The starting design is an antibody Fv modelled against a largely beta-strand surface of alanine--tRNA ligase from Enterobacteriaceae.

Starting design: VH: EVQLVESGGGLVQPGGSLRLSCATSGFTFLFYQMSWVRQPPGKALEWLGFIRNIIQGETTEYSASVKGRFSISRDNSQSILYLQMNTLRAEDSATYYCARSGIGFNNFDYWGQGTSVTVSS VL: DIVMTQSPSSLAVSAGEKVTMSCKSSQSYPPDNNTKLDVAWYQQKPGQSPKLLIYWNKYRESGVPDRFTGSGSGTDFTLTINGVQAEDLAVYYCKQDNSPYTFGGGTKLELK

Target, possibly a single domain of the enzyme: MLATVAEGKVSLIAGVSKDVTDRVKAGELIGMVAQQVGGKGGGRPDMAQAGGTDAAALPAALASVKGWVSAKLQ

Structure prediction before any mutation:
Amino acid sequence: MLATVAEGKVSLIAGVSKDVTDRVKAGELIGMVAQQVGGKGGGRPDMAQAGGTDAAALPAALASVKGWVSAKLQ
Amino acid sequence: EVQLVESGGGLVQPGGSLRLSCATSGFTFLFYQMSWVRQPPGKALEWLGFIRNIIQGETTEYSASVKGRFSISRDNSQSILYLQMNTLRAEDSATYYCARSGIGFNNFDYWGQGTSVTVSS
Amino acid sequence: DIVMTQSPSSLAVSAGEKVTMSCKSSQSYPPDNNTKLDVAWYQQKPGQSPKLLIYWNKYRESGVPDRFTGSGSGTDFTLTINGVQAEDLAVYYCKQDNSPYTFGGGTKLELK
Repeated sequence: MLATVAEGKVSLIAGVSKDVTDRVKAGELIGMVAQQVGGKGGGRPDMAQAGGTDAAALPAALASVKGWVSAKLQ
Repeated sequence: EVQLVESGGGLVQPGGSLRLSCATSGFTFLFYQMSWVRQPPGKALEWLGFIRNIIQGETTEYSASVKGRFSISRDNSQSILYLQMNTLRAEDSATYYCARSGIGFNNFDYWGQGTSVTVSS
Repeated sequence: DIVMTQSPSSLAVSAGEKVTMSCKSSQSYPPDNNTKLDVAWYQQKPGQSPKLLIYWNKYRESGVPDRFTGSGSGTDFTLTINGVQAEDLAVYYCKQDNSPYTFGGGTKLELK
């Protein structure tokens, strides 16, 4: 997951290896993070992007990625 | 500094073809969705279509008014957006703008100055 | 296609007054995806290219003065200018953000 902040806007890019896309989809991951930063997004199972408006929430949103992915891989 | 510069407009006869270019600089072009928007003299803006960025697969979508006649492409190595216009009609006469959408956004944060197209016999 | 209807088509106000203009959509969600319909507002001054003012109904683009406020949801959206200034003479367009994107017909703001 890559993120940038410019002029108060958040931009997010997520990638998932094609051999695990049946368990973890980039579009679902990006949606989970985007919701926390006041945004929306989507994409393919292996590549997705999103925008957001709440840069202050971004560190906590990124910190949630590991737990979310771990839950999906069980 | 983000810049978008349209070119290729001019006078063309009905049924003719024209290719517009949008030269871009000041950003990493391949990561940005790009649109074409036109405005007939004294009339409202009309979105024509877009081409997605590399993350979204560089696919295109078009308005019903131009689908099948117009084609959008991009050259990511030269950072140029194109609009190929075929089977031109008088109602295609307008100023044509290129516009950029931020990564993860669908609104047009930067616009070119526009290029004028006149379709007249 | 989602039709965006702007009203009024034009209005004239004195400097310092509050202006409200309306944008209404023919539907609130695209039938095929559950995504909420969001609206952007663009300002086009005479002889210039459009400029983004408001995105996702209510967020101001960087560099846009606080007097510009966007609001609304569902099918009804509003742009408000609180204390109109001379440089605000322009046509204002709303656009809905689900492909195929559609603009409203515009509201022309004139100063008395």

Numbering is sequential along each chain. Structures and outcomes alike are computed rather than measured, with each verdict resting on a predicted interface.

In heavy CDR2, Asn53 and Gln56 meet target Gln49, while Ile55 rests against target Ile13, Met47 and Ala48. Heavy CDR3 lays Ile103, Gly104 and Phe105 across the strands. Light Trp56 covers the area around target Gly51, and light Tyr55 leans on target Lys9. Salt bridges join light Glu61 to that lysine, and light Asp38 and Asp97 to target Lys40.

What happens when heavy N53R and heavy I103V are made together? The mutant scores far below the starting design. Heavy Asn53 had hydrogen-bonded to target Gln49, and heavy Ile103 had packed against target Ser11, Ile13 and Gln49. The mutant cannot be placed reliably, so its contacts are unknown. Arginine may be too long or valine too short, but neither is tested alone.

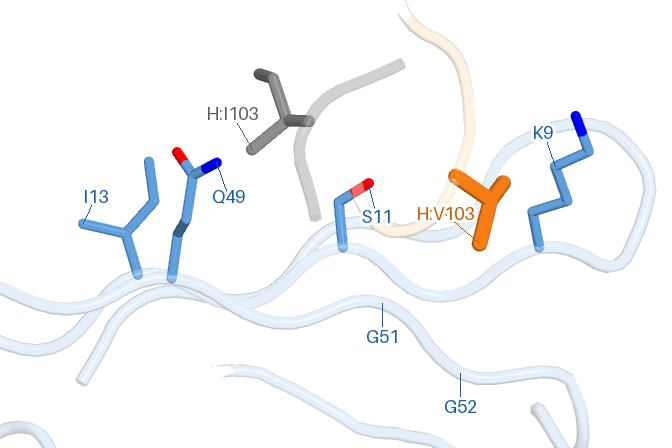
Heavy I103V is overlaid on the earlier pose, with the old side chain gray, the new one orange and target residues, including Ser11, Ile13 and Gln49, blue. These views use one predicted model apiece and draw its polar contacts as dashes; the description keeps to bonds found in a majority of the models.

How does heavy N53F fare alongside heavy F105Y? This pair is expected to reduce affinity sharply. Phenylalanine cannot make the hydrogen bond that heavy Asn53 offers target Gln49, and tyrosine adds a hydroxyl where heavy Phe105 meets target Lys9 and Gly51. Either could be costly, and there is no dependable pose to consult.

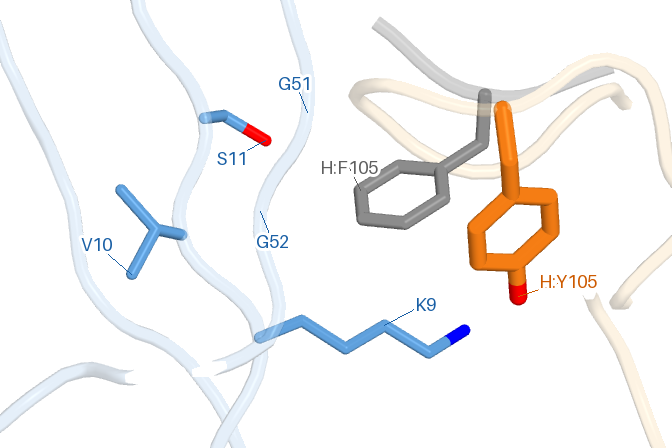
Heavy F105Y is overlaid on the earlier pose near target Lys9 and Gly51.

What does heavy Q56E do? It comes out ahead in the prediction and becomes the running best. Glutamate keeps glutamine's packing against target Gln49 and adds a hydrogen bond to it. The likely advantage is a side chain of nearly the same shape that is a stronger acceptor for the target's amide.

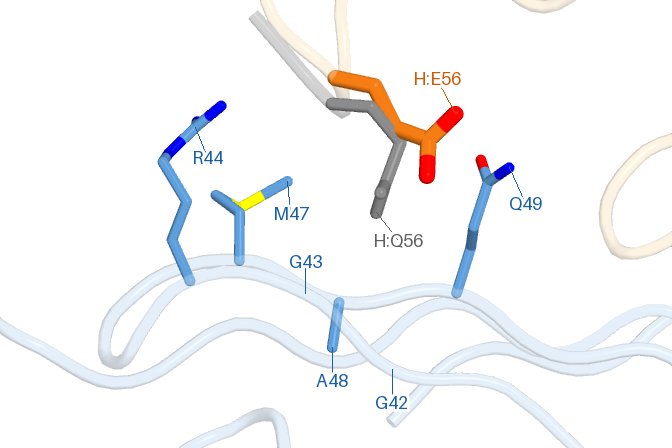
Heavy Q56E is shown with target Arg44, Met47 and Gln49.

Do heavy E56S and heavy Y110K help or hurt? They are expected to hurt greatly. In the running best, heavy Glu56 hydrogen-bonds to target Gln49 and heavy Tyr110 to target Glu7, whereas the mutant has no trustworthy placement. Serine probably lacks the reach, and lysine, despite its suitable charge, may be a poor substitute for a rigid ring. Their effects cannot be separated.

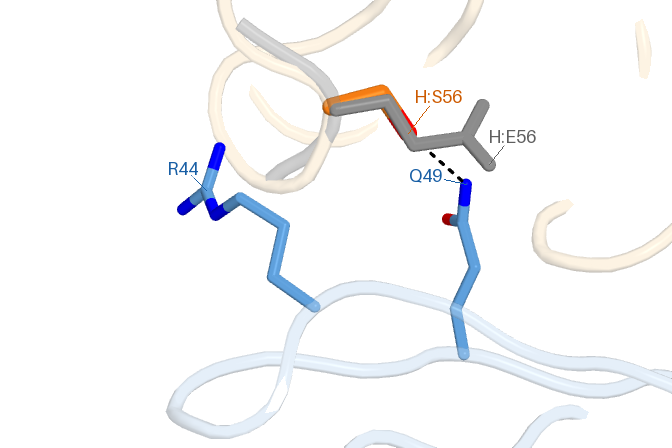
Heavy E56S appears beside target Arg44 and Gln49.

What follows from combining heavy I103L with light K36P? The modelled interaction gets much weaker. Heavy Leu103 retains the backbone hydrogen bond to target Ser11 and the packing on Ser11 and Ile13, but loses touch with target Gln49. Light position 36 has no steady contact before or after. The lost packing may matter, though this pair cannot show which mutation is responsible.

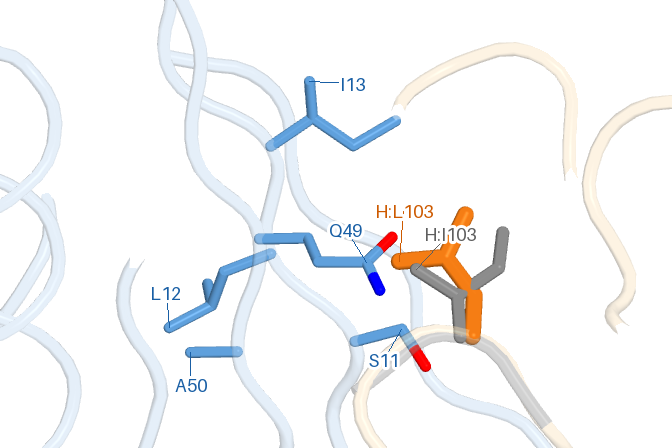
Heavy I103L is drawn with target Ser11, Ile13 and Gln49.

How does heavy G57D compare with the running best? The two are about level in the prediction, so the mutation is not kept. Glycine only grazes target Arg44, while aspartate forms a salt bridge with it. However, heavy Glu56 and Ile103 both lose their packing against target Gln49, which may cancel the benefit.

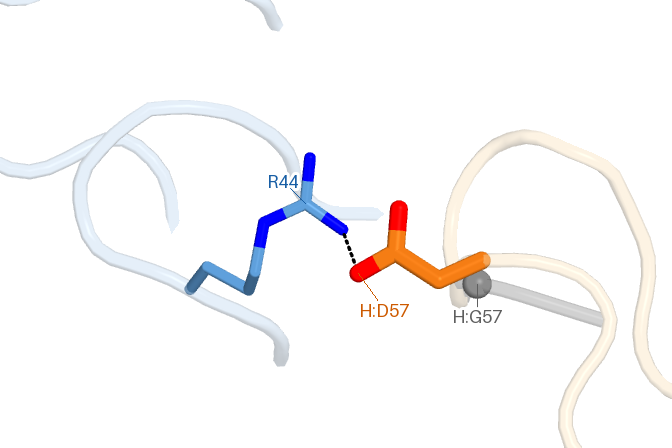
Heavy G57D is shown next to target Arg44.

What about heavy I55L with heavy G104R? This mutant falls far behind in the prediction, and its pose is uncertain. Heavy Ile55 had covered target Ile13, Met47 and Ala48 and made a backbone hydrogen bond to target Arg44. Heavy Gly104 had bonded backbone to backbone with target Gly51. Such a close approach may leave no room for arginine, although leucine's different branching could also contribute.

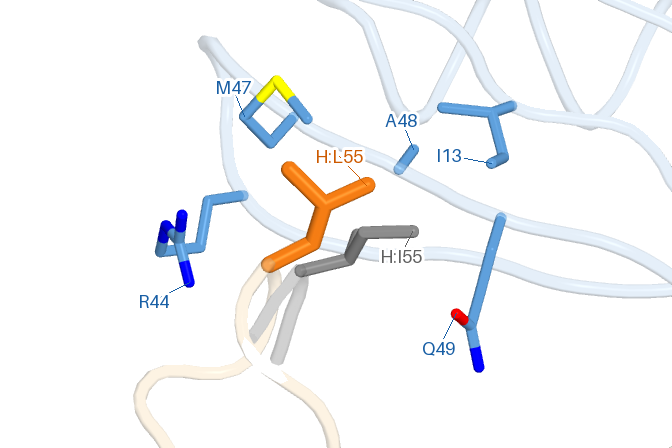
Heavy I55L is superimposed on the earlier pose beside target Ile13, Arg44, Met47 and Ala48.

What does light K36P do by itself? It scores below the running best. Neither lysine nor proline holds a steady contact with the target, so contacts do not explain the drop. The result suggests that this mutation contributed to the loss when paired with heavy I103L.

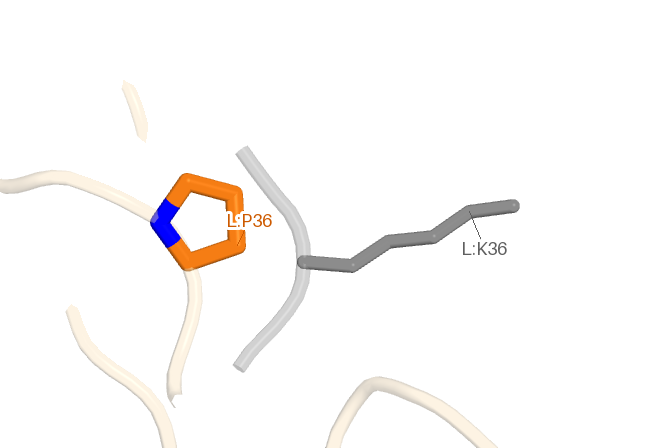
Light K36P is shown with no target residue near enough to draw.

How does the framework mutation light Y55M turn out? A large reduction in affinity is expected. Light Tyr55 had lain against target Lys9, and with methionine no reliable pose emerges. A flat aromatic ring plausibly supports the lysine's long side chain better than flexible methionine can.

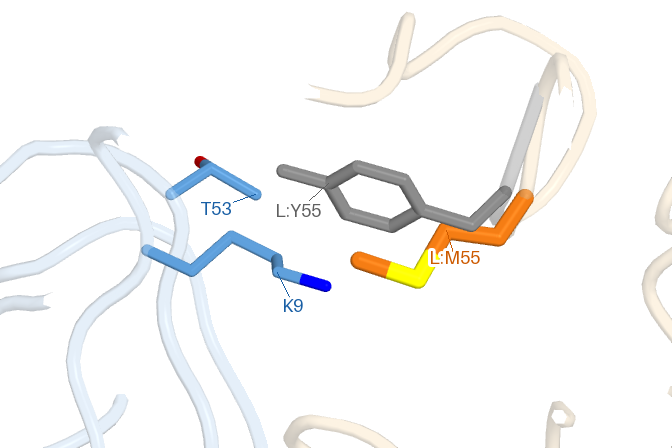
Light Y55M is overlaid on the earlier pose near target Lys9 and Thr53.

What is the effect of heavy G104L alone? The modelled interaction becomes far weaker. Glycine had allowed a main-chain hydrogen bond with target Gly51, and the leucine mutant cannot be positioned with confidence. Together with the earlier arginine mutant, this suggests that the site excludes bulky side chains or needs glycine's backbone flexibility.

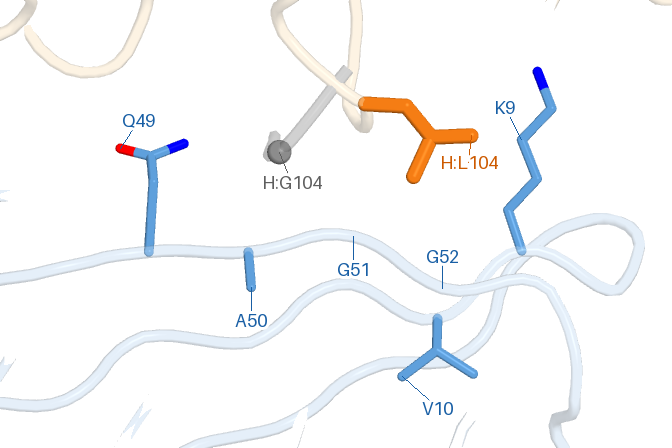
Heavy G104L appears with target Gln49, Ala50 and Gly51.

Where do heavy G102P and heavy I103L leave the design? They are expected to enhance affinity, and both join heavy Q56E in the running best. Heavy Pro102 brushes target Lys9, where glycine had no steady contact. Heavy Leu103 keeps all of isoleucine's contacts, this time including target Gln49. Proline may hold the loop in a shape that suits leucine, but neither mutation is isolated. The gain comes despite heavy Asp109 now lying near the like-charged target Glu7.

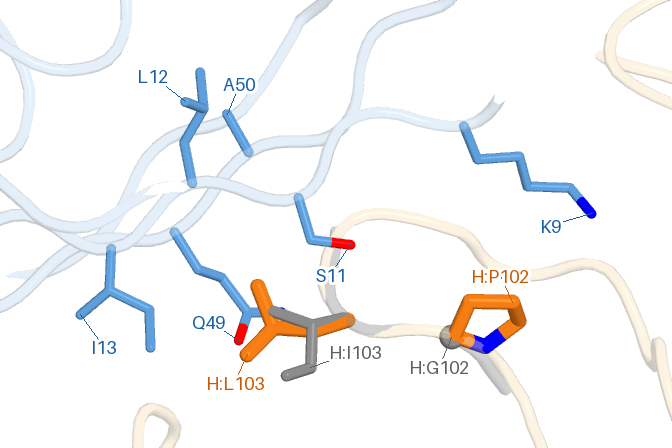
Heavy G102P and I103L are drawn with target Lys9, Ser11, Ile13 and Gln49.

How does light K36P behave on this background? Predicted affinity hardly changes, and the lysine stays. Proline gives up only a glancing contact with target Lys40. The mutation's earlier cost therefore seems to depend on the rest of the design.

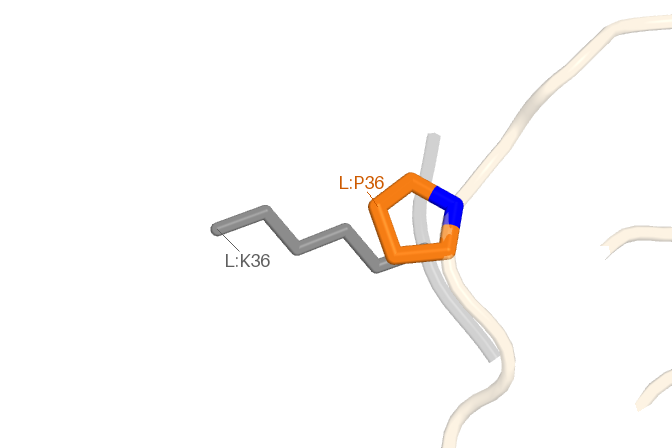
Light K36P appears without any target residue in drawing range.

What comes of light D38E plus light Y59H? The mutant scores about the same as the running best and is not carried forward. Light Glu38 preserves the salt bridge to target Lys40 and adds packing against it, while light His59 rests on target Thr53 as tyrosine did. Each replacement appears to do much the same job as the original.

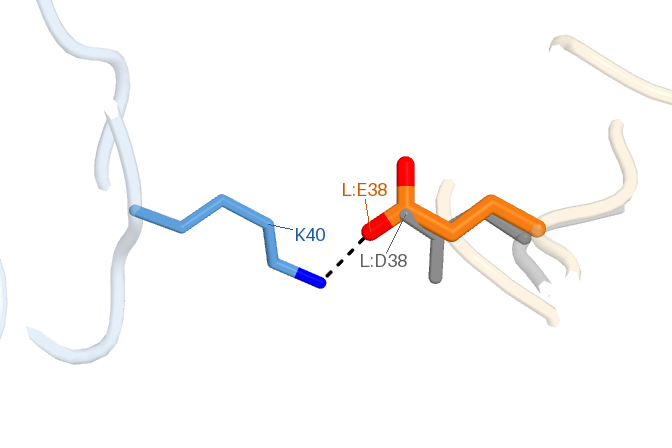
Light D38E is shown beside target Lys40.

How do heavy Y32D and heavy I55V fare together? They are expected to help, and both enter the running best. Heavy position 32 has no steady target contact in either form. Heavy Val55, like the isoleucine just before it, packs against target Ile13, Met47 and Gln49 and makes a backbone hydrogen bond to target Arg44. These unchanged contacts do not explain the gain, and neither mutation can take sole credit.

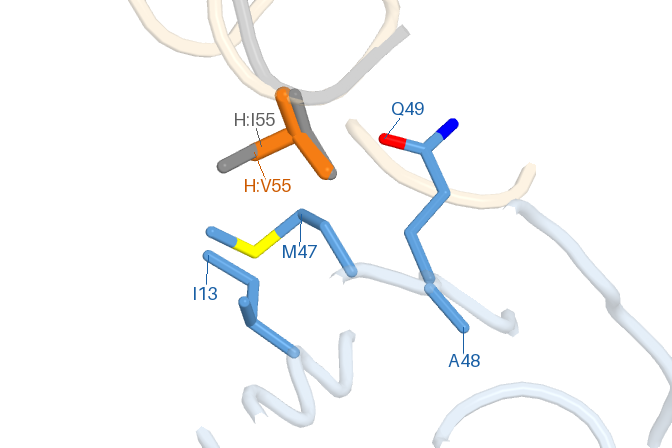
Heavy I55V is drawn with target Ile13, Met47, Ala48 and Gln49.

What happens when light K36P accompanies light Y59N? The modelled interaction holds about steady, so neither is kept. Light position 36 again makes no steady contact. Light Asn59 only skims target Thr53, but light Tyr55 now packs against that threonine, perhaps making up for the missing ring.

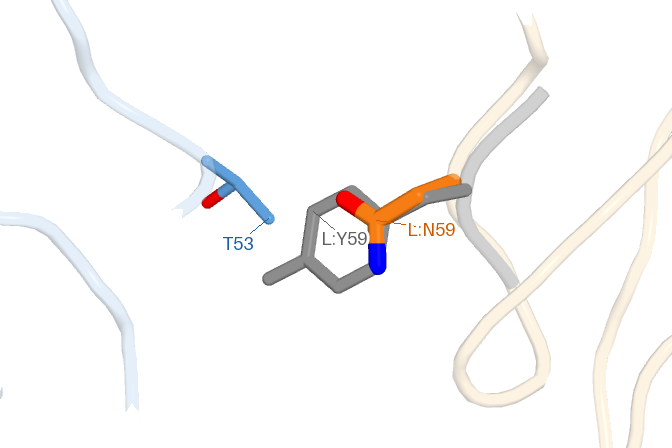
Light Y59N appears next to target Thr53.

The overall best design carries heavy Y32D, I55V, Q56E, G102P and I103L, with the light chain unchanged. It comes out far ahead of the start in the prediction, and its interface is modelled with moderate confidence.

Its sequence: VH: EVQLVESGGGLVQPGGSLRLSCATSGFTFLFDQMSWVRQPPGKALEWLGFIRNIVEGETTEYSASVKGRFSISRDNSQSILYLQMNTLRAEDSATYYCARSPLGFNNFDYWGQGTSVTVSS VL: DIVMTQSPSSLAVSAGEKVTMSCKSSQSYPPDNNTKLDVAWYQQKPGQSPKLLIYWNKYRESGVPDRFTGSGSGTDFTLTINGVQAEDLAVYYCKQDNSPYTFGGGTKLELK

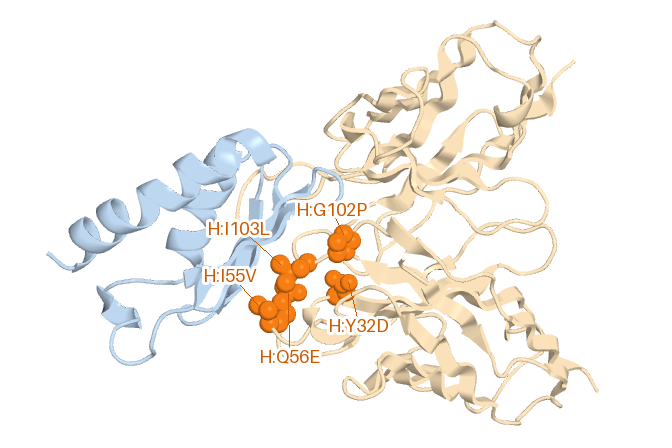
The whole final complex shows the target in pale blue and the binder in pale orange, with side chains that differ from the start as orange spheres.

What, then, does this target want from a binder? The predictions favor a heavy CDR3 lying close against the strands, with Pro102 and Leu103 taken as a pair, glycine at 104 opposite target Gly51, and Phe105 against target Lys9. Target Gln49 is best served by hydrogen bonds from heavy Asn53 and Glu56. Target Ile13 and Met47 suit a branched hydrophobic residue at heavy 55, with valine favored in company with heavy Asp32. On the light chain, the best model keeps aromatic Tyr55 and Trp56, plus acidic residues at 38 and 61 facing target Lys40 and Lys9, while position 59 appears tolerant.

The predictions argue against bulk at heavy 104 and methionine at light 55, and show no benefit from proline at light 36. Replacing heavy Asn53 or Tyr110 also looks risky, though that evidence comes only from paired mutations. A new salt bridge may bring no predicted gain if packing around target Gln49 is lost along the way.